Mutating a helical minibinder against a bacterial DUF6985 protein

A tyrosine on a loop, flanked by acidic residues, is the most distinctive feature of this site on a bacterial DUF6985 domain-containing protein. The binder is a 93-residue helical miniprotein. All structures and effects described here come from computational prediction, not from measurement.

Target sequence: MGKDICNNKVFGIMKYDYEWEKVDEIKLFEKEYNITIIAEAFPDEDISKEQEESYLKFKENEKSYIETIENKLKEYVNKNLEDLATYWVGARKIINITDLAKVVEPKSILFQQDGTIVFLAECEWDIENGIAVKLYPKVEVGSQDAFI

Starting binder: SAMTEEEFLEEAEEIYEDFERKLRKLRGRGGSSSEAEELFEEAEEEVASLVEEASESARRRRSSRGKMSSDQLQKMRRRARNMMRRMLDRIMR

Modelled complex:
Amino acid sequence: MGKDICNNKVFGIMKYDYEWEKVDEIKLFEKEYNITIIAEAFPDEDISKEQEESYLKFKENEKSYIETIENKLKEYVNKNLEDLATYWVGARKIINITDLAKVVEPKSILFQQDGTIVFLAECEWDIENGIAVKLYPKVEVGSQDAFI
Amino acid sequence: SAMTEEEFLEEAEEIYEDFERKLRKLRGRGGSSSEAEELFEEAEEEVASLVEEASESARRRRSSRGKMSSDQLQKMRRRARNMMRRMLDRIMR
């Protein structure tokens, strides 16, 4: 096989593409998405114990984390709407969670080497930087470059 | 013209090599960890500038062929930061 592959006891089979990755399905905004699960690591290093623990935490509490993502994104857009509207054609208040599907495209969930969990997505109001929701160890919303 | 993934990686490699050289010189003259962190921040700024350049270049390219997405650029930025942190730790221990 000409590609780097690992079989981690917690994450399972992962393929190296700048980071360890696998595809999973999640439901966000009442819609199904294929997203990338990312474990930051070098190919010559094991995925860390902290990453394994936080991935298990995420999977065991997935519904709660999903609800957090949805609620925090809605809150973020509505709180900052005036500022976001500068570069966002058609900016409007988010009334229902399902409206987020029109303006946010989920891409991945990042598990950093220290176990930090970050949801990453593209969004209509910042094509260049996208949007992120840090989920662990505490919840915070911002552009992706704030958390990497 | 648009910056390709290969061009990004080549420029990033130059940043890594320069950063490594500066760290080895710093260590050789007994430099502090504070000075090493300053070098790290400088290298990180160079990578951030490279990401901005690649991002602007991608917007100008009206087709998807050869274009790096926002997601791909952020992956490369994360990797660059991790590599440079690892290099700092190895050299300055």

That tyrosine is target Tyr18, and the site also includes Phe42, Glu128 and the terminal Ile148. The binder meets it mainly through helix 3. Each trial is compared with the current lead, which at first is the starting binder.

1. Arg78Ala makes predicted binding much weaker. Binder Arg78, on helix 3, forms a salt bridge with target Glu19 and rests against Leu110 and Ile148. Alanine has neither the charge nor the reach for this, which is the likely cause, though the variant cannot be placed reliably on the target.

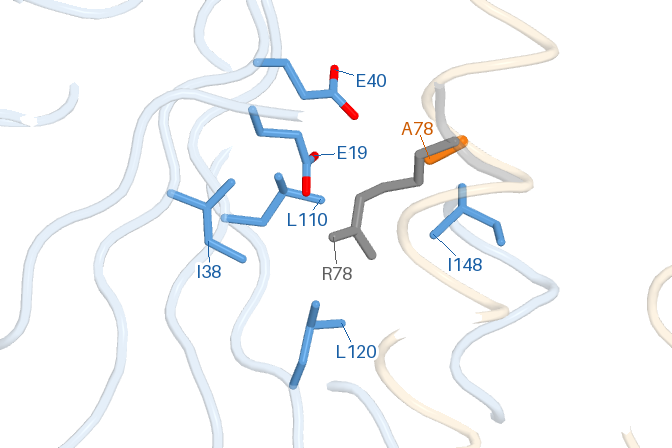
Arg78Ala overlaid on the lead's pose near target Glu19, Leu110 and Ile148, with the old side chain gray, the new one orange and target residues blue. The close-ups each come from a single predicted structure, whose polar contacts are dashed; some don't hold up in repeat predictions, and the text doesn't count them.

2. Arg78Lys also gives much weaker predicted binding. The new contacts are uncertain, but since lysine keeps the positive charge, the position probably depends on arginine's extra length or its flat guanidinium group.

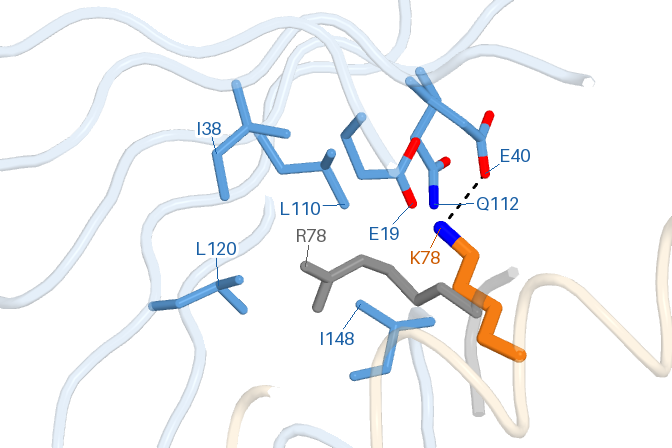
Arg78Lys among target Glu19, Glu40, Leu110 and Ile148.

3. With Glu5Arg/Arg81His, predicted binding is weaker. In the lead, Glu5 on helix 1 hydrogen-bonds to target Tyr18, while Arg81 on helix 3 lies against target Ile148 and bonds to its backbone. Either the charge reversal or the shorter histidine could be responsible, and there is no dependable pose to consult.

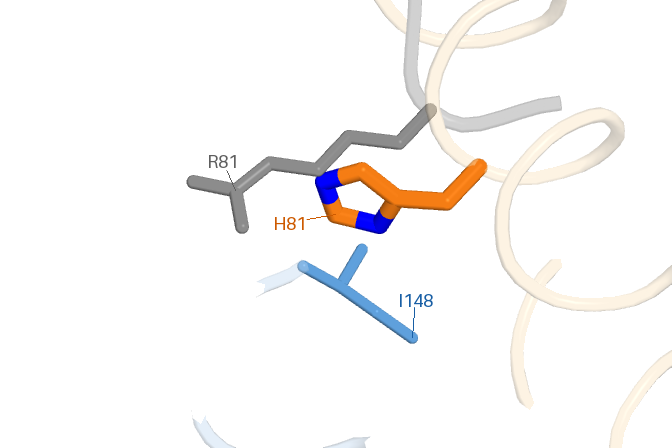
Arg81His beside target Ile148.

4. Asn82Lys leaves predicted binding about the same. This helix 3 position trades contact with target Phe42 for packing and a salt bridge with Glu40. Binder Asp71 and Gln74 pick up contacts too, while Met83 loses target Phe42. Gains and losses may cancel, and the mutation is not kept.

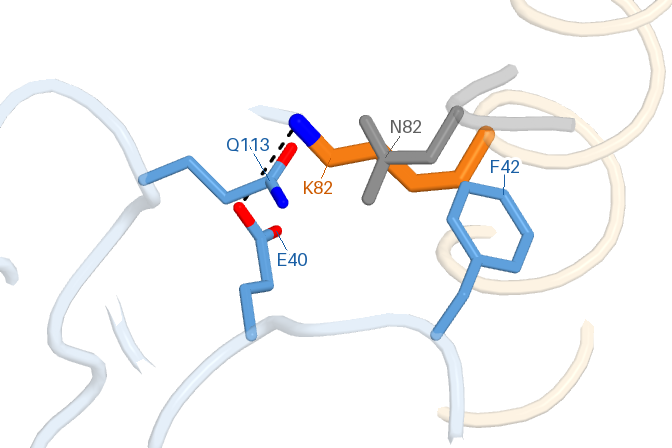
Asn82Lys with target Glu40, Phe42 and Gln113.

5. Asp71Glu/Arg77Ala weakens predicted binding. On helix 3, Asp71 only grazes target Lys107, whereas Arg77 leans on target Ile148. Removing that packing is a plausible cause, but neither mutation is tested alone and the variant's placement is uncertain.

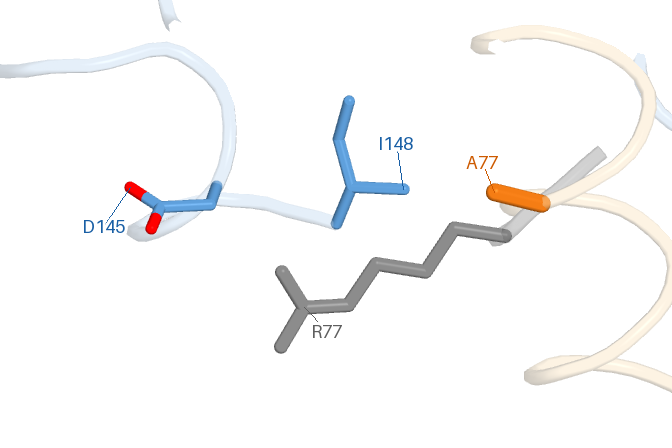
Arg77Ala near target Asp145 and Ile148.

6. For Lys75Asn, predicted binding is much weaker. Lys75 reaches from helix 3 to form salt bridges with target Asp17 and Glu21 while lying against Tyr18. No trustworthy pose emerges, but a short, neutral amide cannot reproduce those charge pairs.

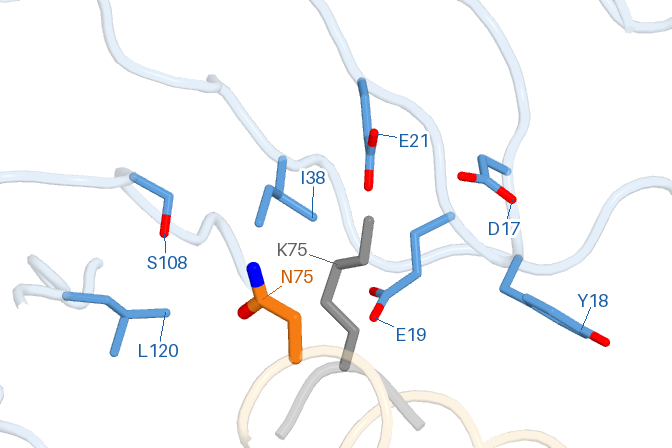
Lys75Asn with target Asp17, Tyr18, Glu19 and Glu21.

7. Ser70His/Arg78Gln sharply weakens predicted binding. Ser70, on helix 3, hydrogen-bonds to the backbone of target Glu128 in the lead, and glutamine cannot replace Arg78's salt bridge to target Glu19. The change at 78 could be enough, judging from earlier trials, but the histidine's role is unresolved, as is the complex.

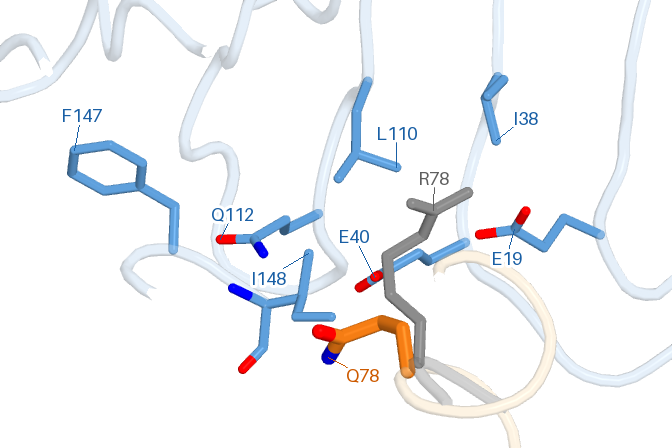
Arg78Gln overlaid on the lead's pose, near target Glu19, Leu110 and Ile148.

8. Lys75Thr has weaker predicted binding. Like asparagine, threonine is short and uncharged, so it presumably gives up the pairing with target Asp17 and Glu21. Without a reliable structure, it is unclear why the penalty is smaller here.

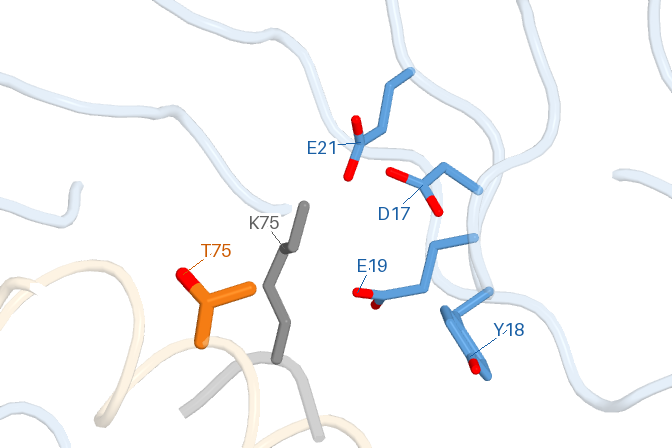
Lys75Thr beside target Asp17, Tyr18, Glu19 and Glu21.

9. With Arg59Asn/Arg78Ile, predicted binding is far weaker. Both mutations remove a salt-bridging arginine: Arg59 on helix 2 pairs with target Glu128, and Arg78 with target Glu19. Hydrophobic bulk at 78 seems a poor substitute, although the two effects cannot be separated and the new geometry is unknown.

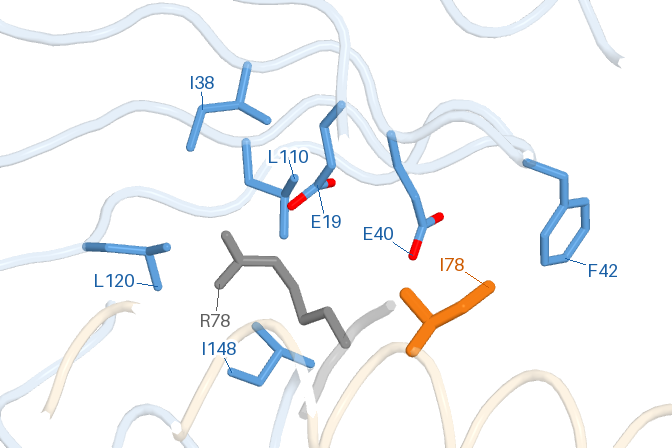
Arg78Ile among target Glu19, Ile38, Leu110 and Ile148.

10. Arg86Lys weakens predicted binding. Arg86, further along helix 3, lies against target Phe42 and bridges to Asp44 and Glu45. The variant's pose is uncertain, but lysine's smaller charged tip may be less able to serve both acids at once.

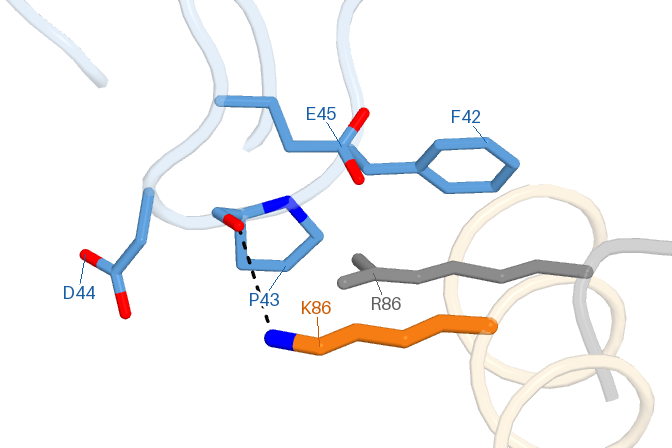
Arg86Lys with target Phe42, Asp44 and Glu45.

11. Met83Trp comes out weaker in predicted binding. Met83 on helix 3 touches target Phe42, and a rigid indole may fit poorly where flexible methionine can adapt. No firm model of the complex confirms that explanation.

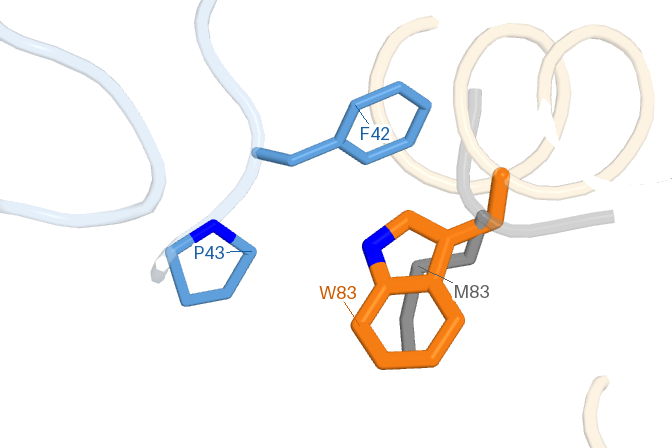
Met83Trp next to target Phe42 and Pro43.

12. For Arg86Gln, predicted binding is weaker. Glutamine can donate hydrogen bonds but cannot form salt bridges with target Asp44 and Glu45. Its contacts are unresolved, but together with the lysine result this suggests that arginine's shape matters along with its charge.

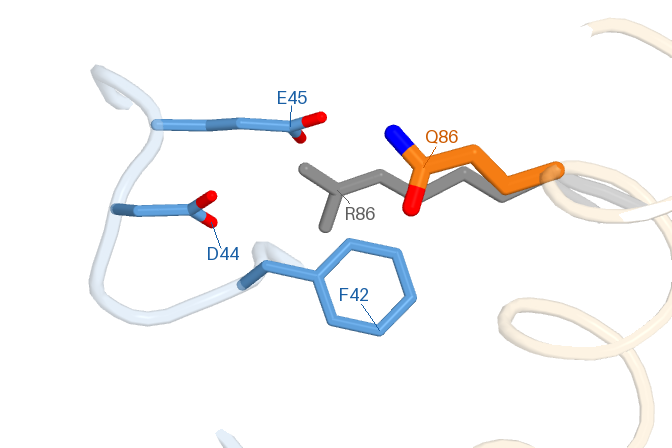
Arg86Gln overlaid on the lead's pose, beside target Phe42, Asp44 and Glu45.

13. Arg81Pro makes predicted binding much weaker. Proline cannot supply Arg81's hydrogen bond to the backbone of target Ile148. It also tends to distort helices, so it may disturb neighbouring contacts along helix 3, though the variant yields no reliable complex to inspect.

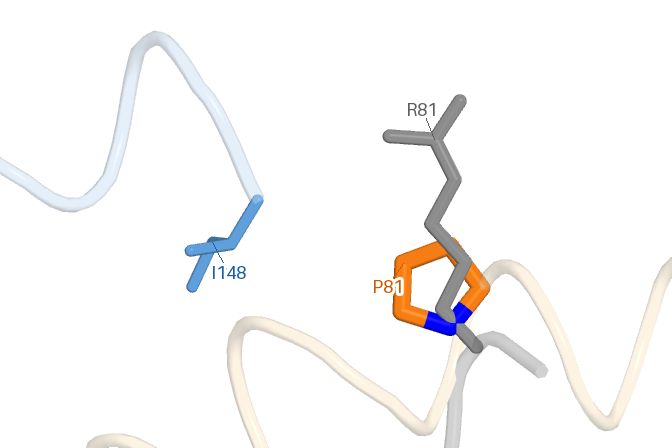
Arg81Pro overlaid on the lead's pose, next to target Ile148.

14. Arg79Phe makes predicted binding much stronger. Arg79 on helix 3 touches target Tyr18, whereas phenylalanine packs against both Tyr18 and Phe42. A nonpolar ring probably suits the space between these aromatics better than a charged side chain. Binder Lys75 also gains contact with target Glu19, and Asn82 a hydrogen bond to target Glu40, although binder Asp71 now sits near the like-charged target Glu122. This variant becomes the current lead.

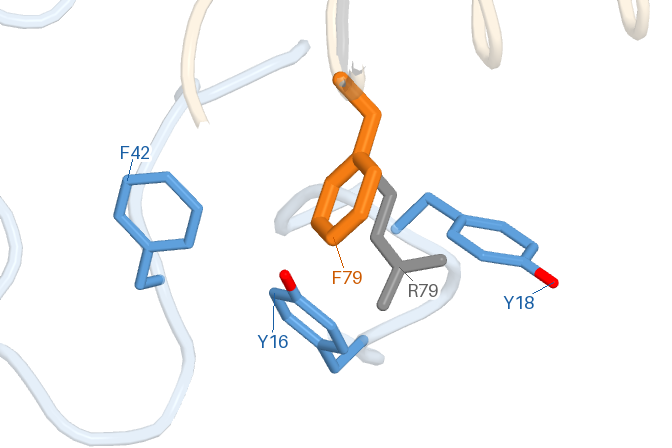
Arg79Phe with target Tyr16, Tyr18 and Phe42.

15. With Ser55Arg/Met76Leu, predicted binding is much stronger. Ser55 on helix 2 has no consistent target contact in the current lead. Arginine there lies along target Glu128, hydrogen-bonds to its backbone and to Asn129, and forms a salt bridge with Asp145. Leu76 on helix 3 touches target Tyr18, as methionine does. Elsewhere, binder Glu5 packs against Tyr18, Ser70 bonds to the backbone of target Ile127, and Gln74 to target Asp145. The new contacts make arginine a plausible contributor, but neither mutation is isolated. Both are carried forward.

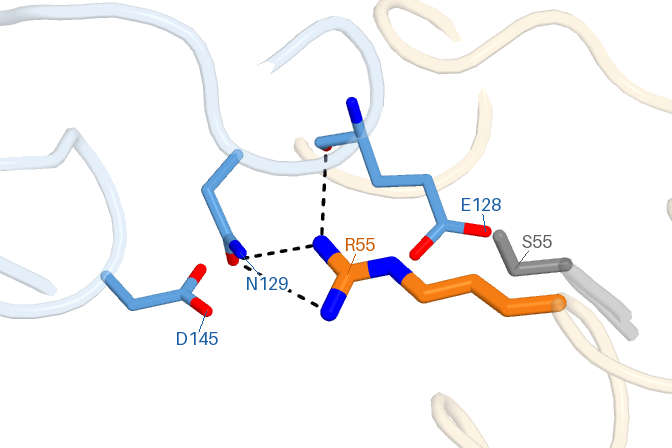
Ser55Arg with target Glu128, Asn129 and Asp145.

16. Lys75Asn/Arg90His gives much weaker predicted binding. Asn75 still hydrogen-bonds to target Asp17 and Glu21, but the salt bridges and the packing against Tyr18 are gone. Arg90 on helix 3 pairs with target Asp44 and Glu45, while histidine makes no lasting contact. Binder Arg55 also loses its hold on target Glu128 and Asn129. Lost charge pairing at both acidic patches may contribute.

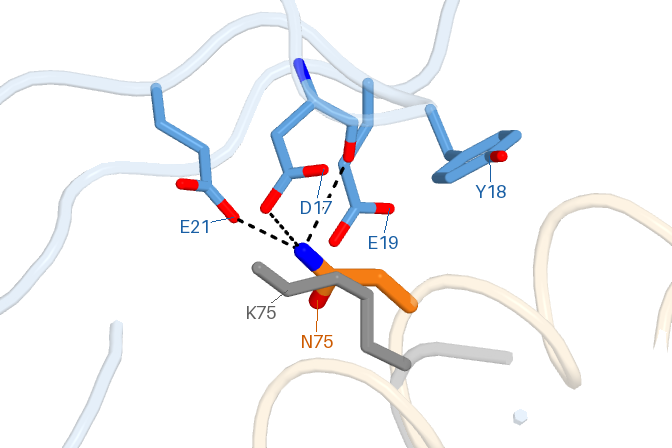
Lys75Asn near target Asp17, Tyr18, Glu19 and Glu21.

17. For Lys75His, predicted binding is far weaker. Histidine packs against target Asp17 and Tyr18 and hydrogen-bonds to Glu21 and the Asp17 backbone, but, being mostly neutral, forms no salt bridge. Binder Ser70 gains contact with target Glu128, while Arg78 loses target Glu40 and Leu110, and Arg81 its bond to target Ile148. Every replacement at 75 is consistent with a need for positive charge.

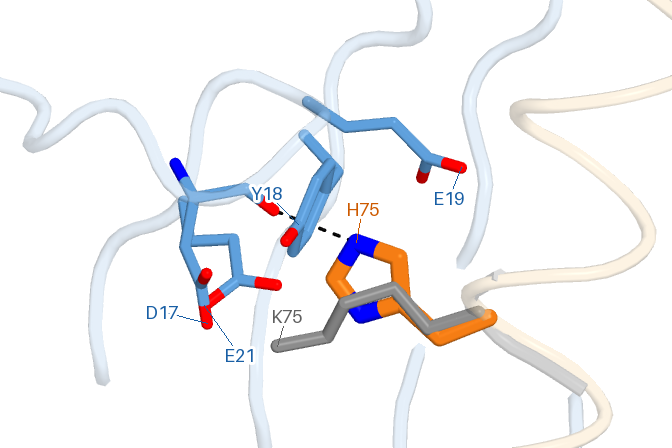
Lys75His with target Asp17, Tyr18, Glu19 and Glu21.

18. Arg55Lys/Arg86Val weakens predicted binding. Lys55 keeps the links to target Asn129 and Asp145 but loses Glu128. Val86 still touches target Phe42 but cannot pair with Asp44 or Glu45. Among other shifts, binder Phe79 loses Phe42, and binder Glu52 approaches the like-charged target Asp145. Either mutation, or both, could account for the decline.

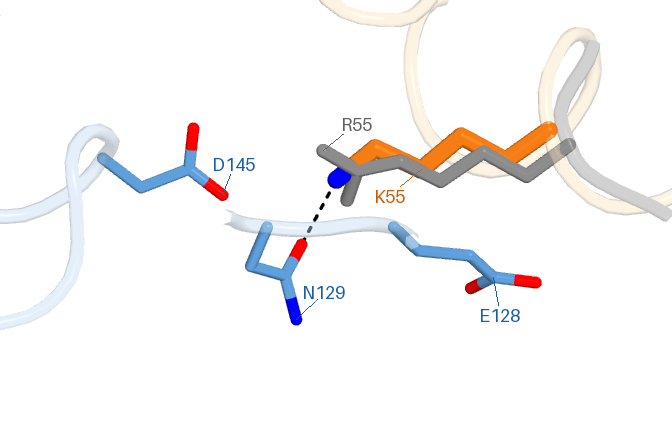
Arg55Lys beside target Glu128, Asn129 and Asp145.

The best design overall is the one from trial 15, carrying Ser55Arg/Met76Leu/Arg79Phe. Its predicted binding is much stronger than the starting binder's, and its interface is modelled with confidence.

Final binder: SAMTEEEFLEEAEEIYEDFERKLRKLRGRGGSSSEAEELFEEAEEEVASLVEEARESARRRRSSRGKMSSDQLQKLRRFARNMMRRMLDRIMR

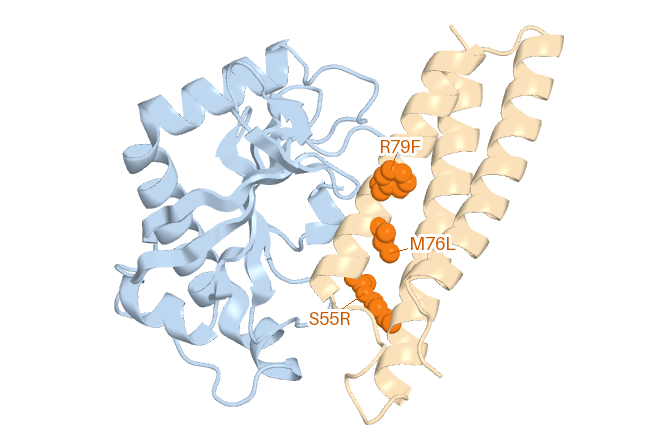
The final complex, with the target pale blue, the binder pale orange and the side chains from Ser55Arg/Met76Leu/Arg79Phe as orange spheres.

Against this target, the predictions favor a helix that covers two aromatic residues with nonpolar side chains and meets the surrounding acids with long, positive ones. Binder position 79 does well with a phenylalanine touching both target Tyr18 and Phe42, flanked by Leu76 and Met83. Position 75 favors lysine, paired with target Asp17 and Glu21. Positions 78 and 86 favor arginine even over lysine: Arg78 engages target Glu19, Glu40 and Leu110, and Arg86 engages target Phe42, Asp44 and Glu45. Arginine also appears useful at 55, facing target Glu128 and Asp145, and at 77 and 81, against target Ile148, though that evidence comes from paired mutations or a proline.

The changes to avoid, by these predictions, are short or neutral residues at the salt-bridging positions, lysine in place of arginine at 78 or 86, tryptophan at 83 and proline within the binding helix. Positive charge helps only where it fits: adding it at 82 leaves predicted binding level, and exchanging it for an aromatic ring at 79 makes predicted binding much stronger.